The target is a DUF4325 domain-containing protein from Lactobacillaceae, and the binder is an 87-residue minibinder. All structures and outcomes here come from computation, and none has been measured.

Target sequence: MILNIHDYIDSSLAVSADQGQKVFEKITDTIKKDEKIIIKFSELRTITTAFLNTAIGQLYNVGSVSTLNNYIHIDGSTLSPSQREKVRLVMQNAKQQLTSEEANAEMNRDD

Starting design: MKLSKAEKLKLLIKILKKKIKTAKNEDQYQVYSEVYSAFKYELKTGKPAKKKPGKPISYKEVLEALKSYMDEKDPDLIKMKKIILSL

Structure prediction before any mutation:
Amino acid sequence: MILNIHDYIDSSLAVSADQGQKVFEKITDTIKKDEKIIIKFSELRTITTAFLNTAIGQLYNVGSVSTLNNYIHIDGSTLSPSQREKVRLVMQNAKQQLTSEEANAEMNRDD
Amino acid sequence: MKLSKAEKLKLLIKILKKKIKTAKNEDQYQVYSEVYSAFKYELKTGKPAKKKPGKPISYKEVLEALKSYMDEKDPDLIKMKKIILSL
């Protein structure tokens, strides 16, 4: 399956958590159907961190890295160099957030 | 009493320029800058801005983006909303 974000959210401004939630739910529904998904960022004028955290980062709360990598392909050719870096950082931070939550639980038991 | 389209765009650009200077985070800065650039393009060319390839940006998209990043009671949002709806 190909998910074109511009067409799915009916906007060239991918900027809100509400938009991101719609994309997240489409991705998770597709994975539940045992279907692979290609995500395309064509025709987007701007992409914010709030959108990406909700649409993409949130996936690492409900799936393992290996499972997500089996189903999800981000088409980097549809992103500018700076947009690719933003997506990479969101994904890396989401993976590290799971590790940081484990560390925070360790530290917060002193409180 | 009625402002021309160009005068309305100039007012919007002026407000957004101030919002850019006072943006509180990177996402706000990015959204205000994008909308600012779209209105500057339209003022200069008479045509709606668009991403290549793509459809022209709509005023509905602009309003939704601004509402996502501004308080509904913000005087600047209220003013921009009135101007945009009159374009």

The binder's second helix lies against the target's V15 and its stretch from R45 to A50. A binder loop runs past the target's E43, L44 and R45, while the third helix meets S11, S12, V15 and T48.

## Mutant 1

Problem: The binder's Y69, in the third helix, rests on the target's V15 and hydrogen-bonds to its backbone and to T48. What does Y69Q do?

Solution: The change is predicted to impair binding. Glutamine only grazes V15 and makes neither bond, probably because it lacks tyrosine's reach and broad ring.

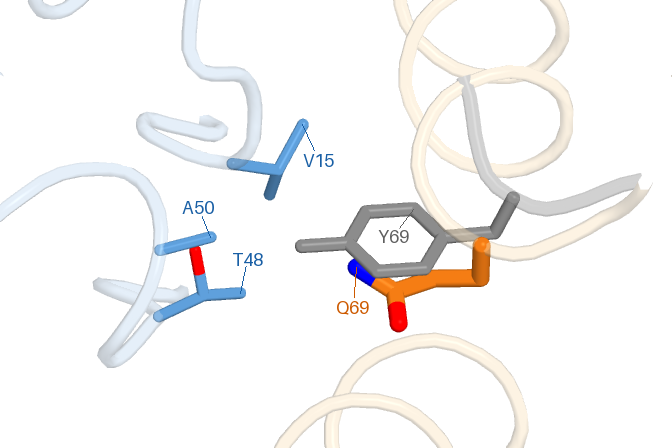
Y69Q, with the old side chain in gray, the new one in orange and the target's V15, T48 and A50 in blue. Each close-up shows one of several predicted models, with close polar atoms joined by dashes; the text goes by what most predictions agree on, which may be fewer bonds.

## Mutant 2

Problem: The binder's V31, in the second helix, sits against the target's V15. How does V31Y fare?

Solution: It is computed to be highly unfavorable. No reliable bound arrangement emerges, so the new contacts are unknown, but the ring may be too bulky here.

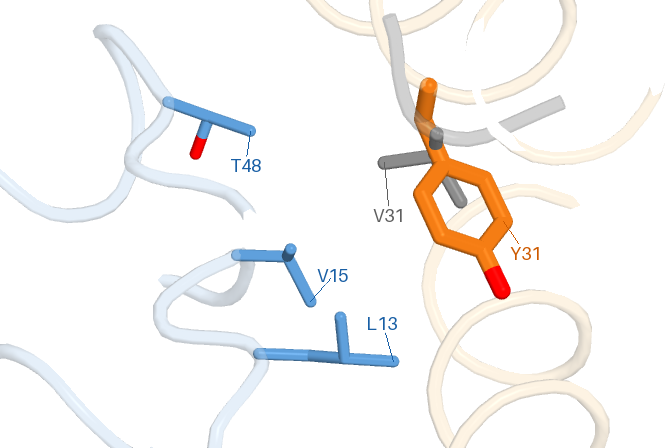
V31Y beside the target's L13, V15 and T48.

## Mutant 3

Problem: The binder's D27, in the second helix, touches the target's T48 and T49 and hydrogen-bonds to the backbone of T49 and A50. What follows from D27E?

Solution: The mutant underperforms badly in silico, and its placement on the target is uncertain. The charge is unchanged, which suggests that the extra carbon puts the carboxylate out of position.

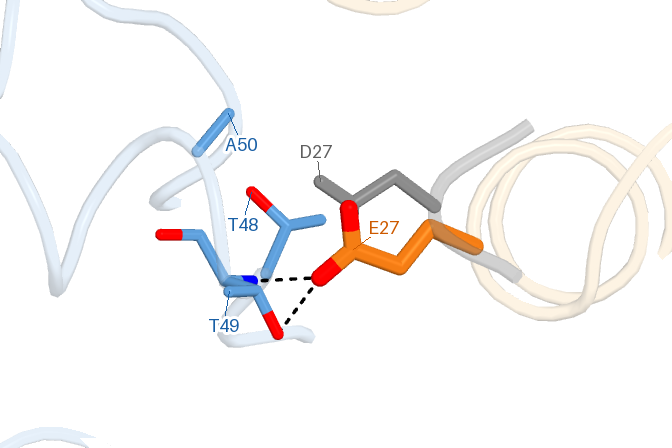
D27E with the target's T48, T49 and A50.

## Mutant 4

Problem: The binder's A38, in the second helix, brushes the target's R45. K51, in the loop, lies along E43, L44 and R45 and hydrogen-bonds to the L44 backbone. What about A38M+K51S?

Solution: The pair is predicted to improve binding and becomes the best design so far. M38 settles against L13 and R45. S51 makes only light contact, but neighboring K52 gains a backbone-to-backbone hydrogen bond with the target's E43. Added nonpolar contact or a closer loop could explain the gain, and neither change can be credited alone.

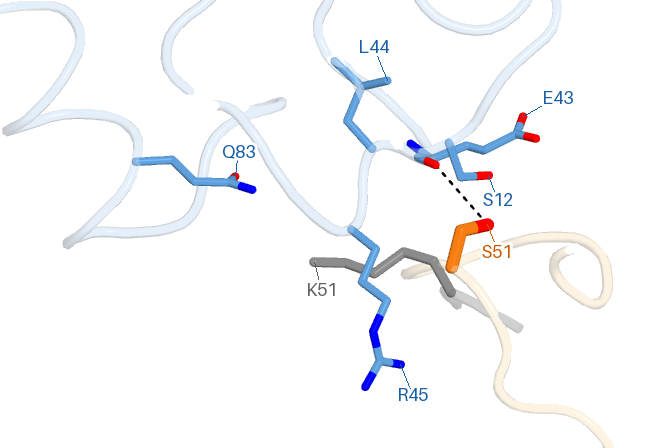
K51S near the target's S12, E43, L44, R45 and Q83.

## Mutant 5

Problem: The binder's E34, in the second helix, forms a salt bridge with the target's R45 and hydrogen-bonds to T46, while Y69 holds V15 and T48. How does E34R+Y69L compare?

Solution: It is computed to be unfavorable. R34 trades the salt bridge for a bond to the R45 backbone, and L69 has no lasting contact. Like charges or the missing tyrosine could be responsible.

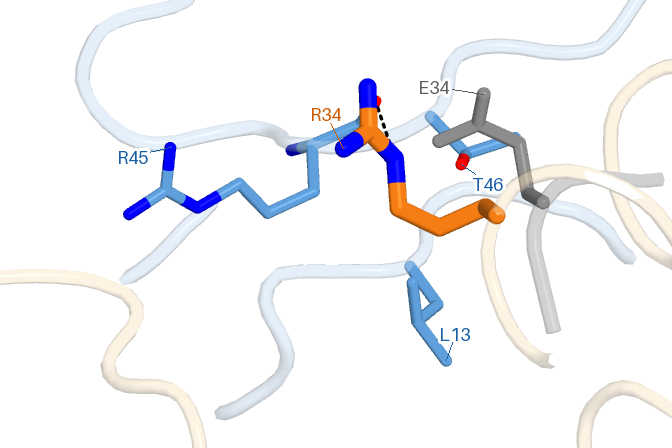
E34R with the target's L13, R45 and T46.

## Mutant 6

Problem: The binder's D27 bonds to the backbone of the target's T49 and A50, and S51 skims S12, E43 and R45. What does D27E+S51A do?

Solution: A large impairment of binding is predicted. E27 keeps the A50 bond but loses the T49 bond and the T48 contact, while A51 rests on E43. Given mutant 3, D27E is the likelier cause.

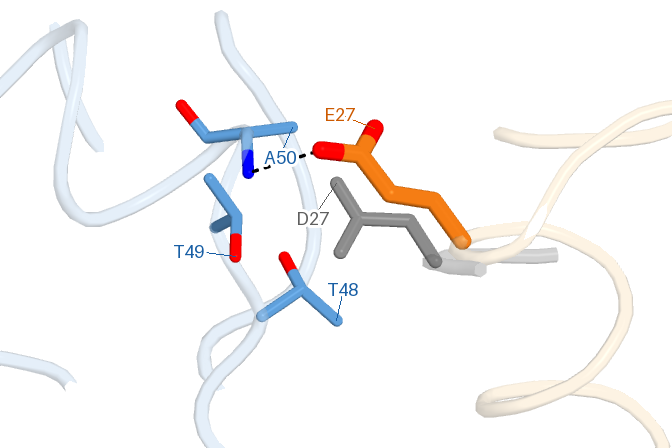
D27E beside the target's T48, T49 and A50.

## Mutant 7

Problem: The binder's S37, in the second helix, hydrogen-bonds to the target's R45. What comes of S37E?

Solution: It is predicted to be harmless but no real help, and is not kept. Despite its opposite charge, E37 hardly reaches R45 and forms no salt bridge.

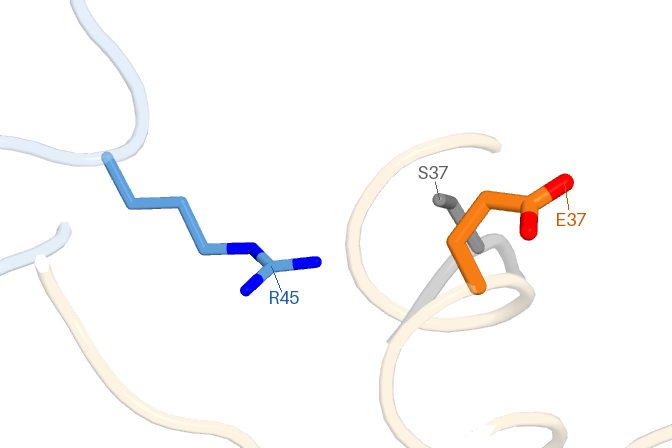
S37E and the target's R45.

## Mutant 8

Problem: The binder's Q30, in the second helix, touches the target's T46 and hydrogen-bonds to K86 and the I47 backbone. G54, in the loop, has no persistent contact. How does Q30R+G54H fare?

Solution: The pair is predicted to be very harmful. R30 loses both bonds and brings a positive charge near K86. H54 bonds to E43, but the binder's K52 loses its backbone bond there. Repulsion is a plausible cause, as is replacing the glycine.

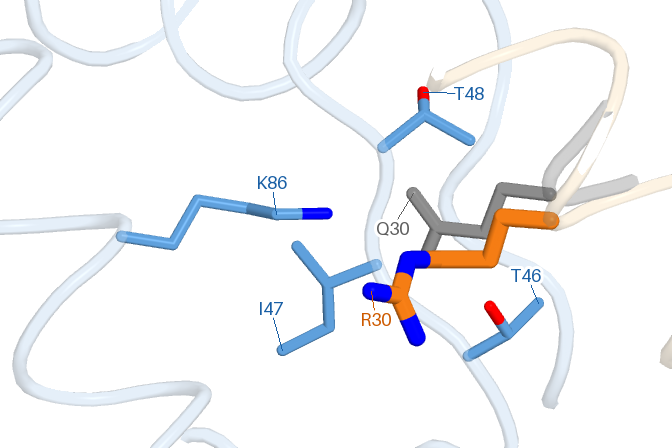
Q30R with the target's T46, I47, T48 and K86.

## Mutant 9

Problem: The binder's G54 stays clear of the target. What does G54E do?

Solution: It underperforms by a wide margin in silico. E54 also makes no stable contact, and the binder's Q30 slips off T46, which hardly explains so large an effect. The loop may need glycine's backbone freedom, consistent with mutant 8.

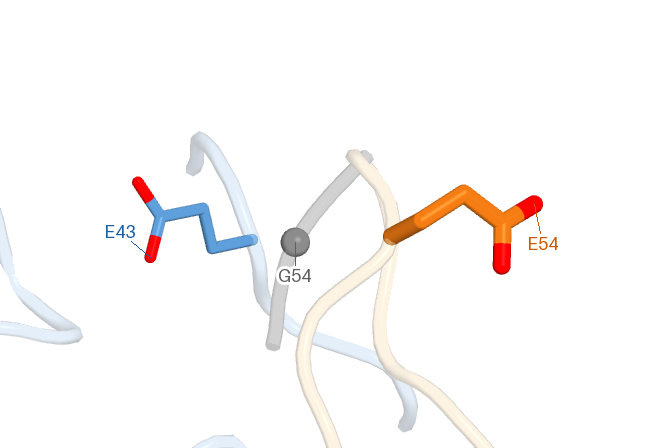
G54E and the target's E43.

## Mutant 10

Problem: The binder's A65, in the third helix, rests on the target's L13. What is the effect of A65V?

Solution: It is computed to be unfavorable. Valine touches both L13 and V15, yet the binder's Q30, M38 and K52 lose contacts with T46, R45 and E43, respectively. The branched side chain may nudge the binder out of place.

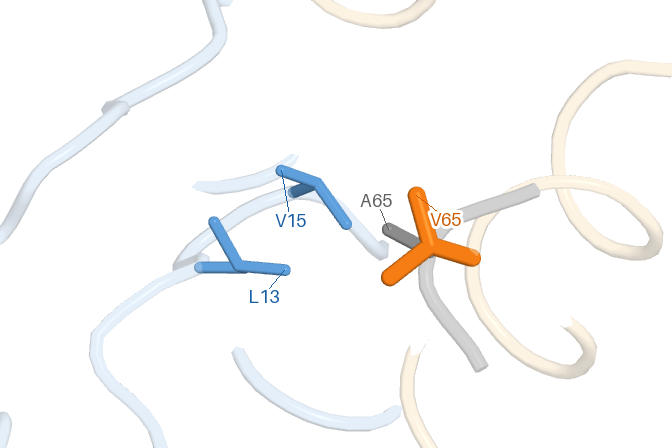
A65V against the target's L13 and V15.

## Mutant 11

Problem: The binder's S51 lightly touches the target's S12, E43 and R45. How does S51H compare?

Solution: Binding is predicted to be impaired. Histidine lies along E43, L44 and R45, much as the original lysine did, and the backbone bond from the binder's K52 to E43 disappears. Bulk here may hold the loop away.

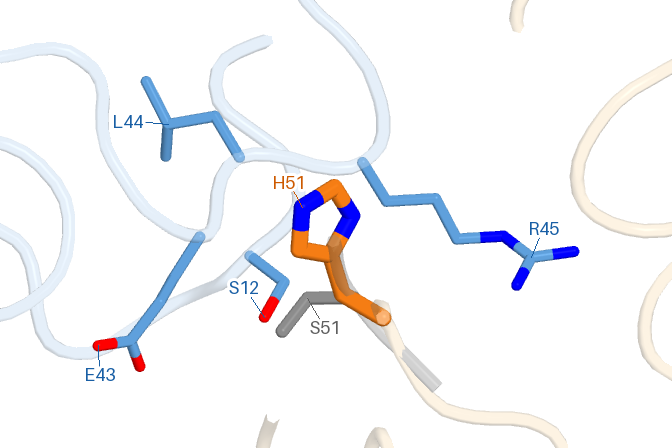
S51H near the target's S12, E43, L44 and R45.

## Mutant 12

Problem: The binder's P53, in the loop, just grazes the target's E43. What happens with P53G?

Solution: The mutant outperforms in silico and is now the best design so far. The G53 backbone and S51 both hydrogen-bond to E43, replacing the bond from K52. Unlike proline, glycine has a backbone NH to donate, and its flexibility probably helps the loop fit.

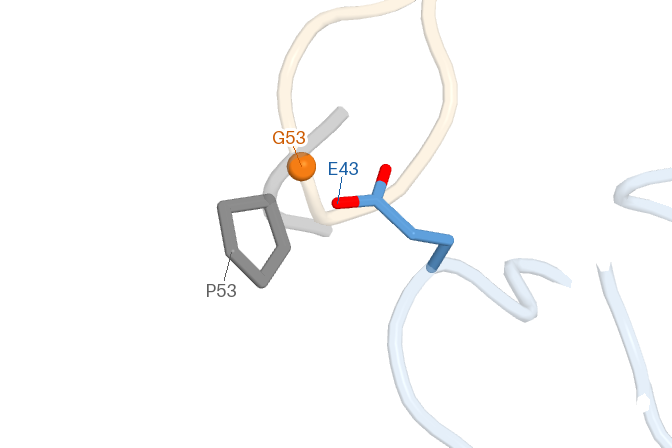
P53G beside the target's E43.

## Mutant 13

Problem: The binder's Y69 touches the target's V15 and hydrogen-bonds to its backbone and to T48. What does Y69F do?

Solution: It is predicted to be harmful. The ring still meets V15 and T48, but both bonds vanish, as do those from the binder's S51 and G53 to E43. With mutant 1, this suggests that the position needs a ring and a hydroxyl together.

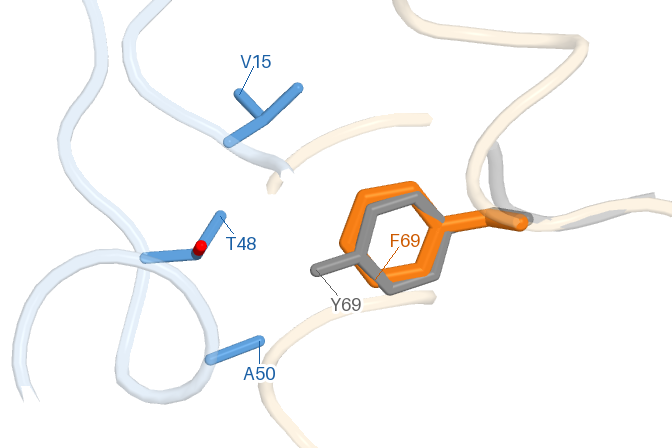
Y69F with the target's V15, T48 and A50.

## Mutant 14

Problem: The binder's E34 lies against the target's R45 and T46, with a salt bridge to the first and a hydrogen bond to the second. How does E34V fare?

Solution: It is computed to be favorable and is carried forward. Valine sits against T46, and the binder's Q30 and S37 now hydrogen-bond to T46 and R45, respectively, although M38 loses touch with L13 and R45. A compact nonpolar residue may suit the threonine's methyl group while leaving the polar bonds to its neighbors.

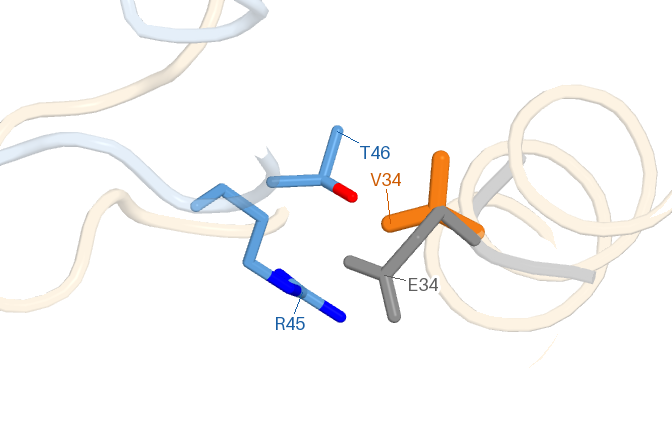
E34V with the target's R45 and T46.

## Mutant 15

Problem: The binder's Y41, in the second helix, has no consistent contact with the target. What comes of Y41E?

Solution: The change is predicted to be helpful and joins the best design so far. E41 forms a salt bridge with the target's R45, and the binder's M38 returns to that arginine. Position 41 seems better placed than 37 to offer R45 a negative charge.

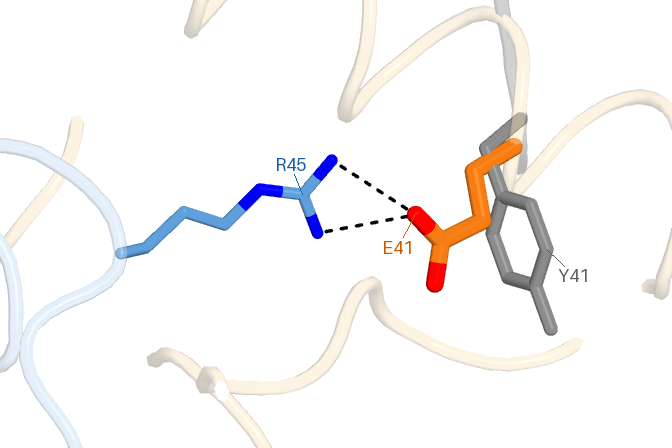
Y41E and the target's R45.

## Mutant 16

Problem: The binder's D27 touches the target's T48 and T49 and bonds to the backbone of T49 and A50. What does D27L do?

Solution: It is computed to be strongly unfavorable. Leucine touches only A50 and cannot accept hydrogen bonds. Since glutamate also fares badly, both aspartate's length and its carboxylate appear to matter.

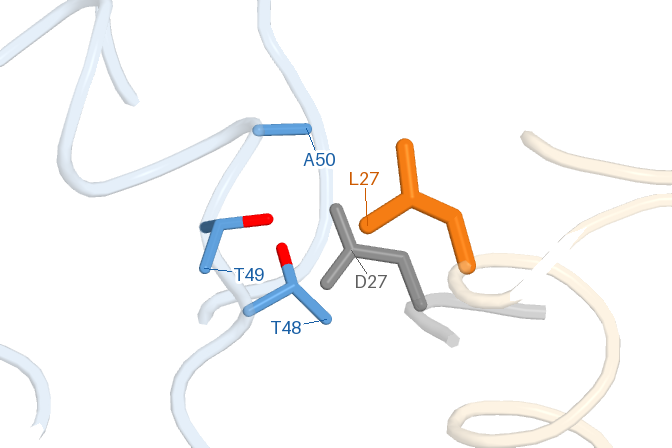
D27L with the target's T48, T49 and A50.

## Mutant 17

Problem: The binder's S51 now touches and hydrogen-bonds to the target's E43. How does S51L compare?

Solution: It underperforms in silico and is not kept. Leucine spreads over E43, L44 and R45, but the serine's bond is gone, and the binder's K52, G53 and K55 all lose hold of E43. As with histidine, a larger side chain seems to displace the loop.

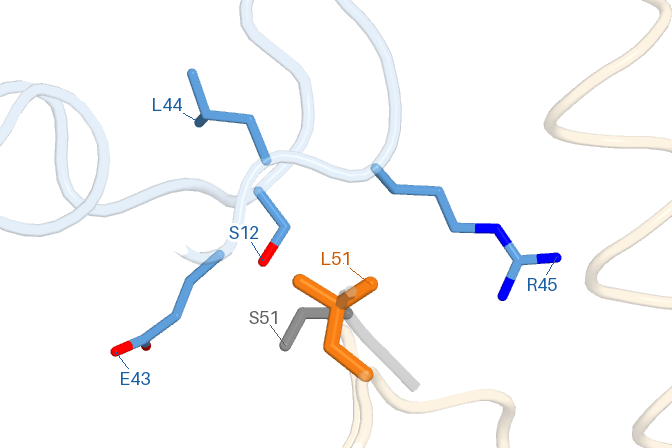
S51L near the target's S12, E43, L44 and R45.

## The final design

The best design overall is mutant 15, carrying E34V+A38M+Y41E+K51S+P53G. It is predicted to bind far better than the starting design, and its interface is modelled with confidence.

Final sequence: MKLSKAEKLKLLIKILKKKIKTAKNEDQYQVYSVVYSMFKEELKTGKPAKSKGGKPISYKEVLEALKSYMDEKDPDLIKMKKIILSL

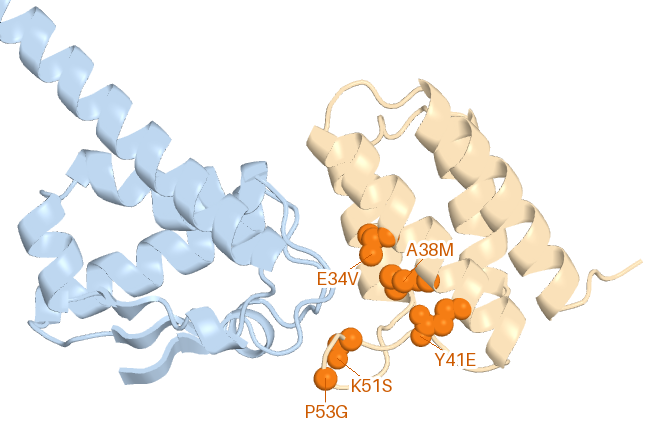
The whole final complex, with the target in pale blue, the binder in pale orange and the side chains that differ from the start as orange spheres.

## What this target wants from a binder

The predictions favor a short carboxylate at binder position 27, bonding to the backbone of the target's T49 and A50, and a neutral, polar Q30 linking T46, I47 and K86. Around the target's L13 and V15, they favor the compact V31 and A65, plus Y69 with its hydroxyl on the V15 backbone.

The target's R45 is best served in these models by a group of binder residues: V34 and M38 for nonpolar contact, S37 for a hydrogen bond and E41 for a salt bridge. Its E43 suits a flexible binder loop, with a small polar S51 and glycines at 53 and 54.

The predictions argue against lengthening D27 or removing its carboxylate, adding bulk at 31, 51 or 65, and replacing G54 or Y69. A positive charge facing K86 or R45 is also suspect, though each appears only alongside another change.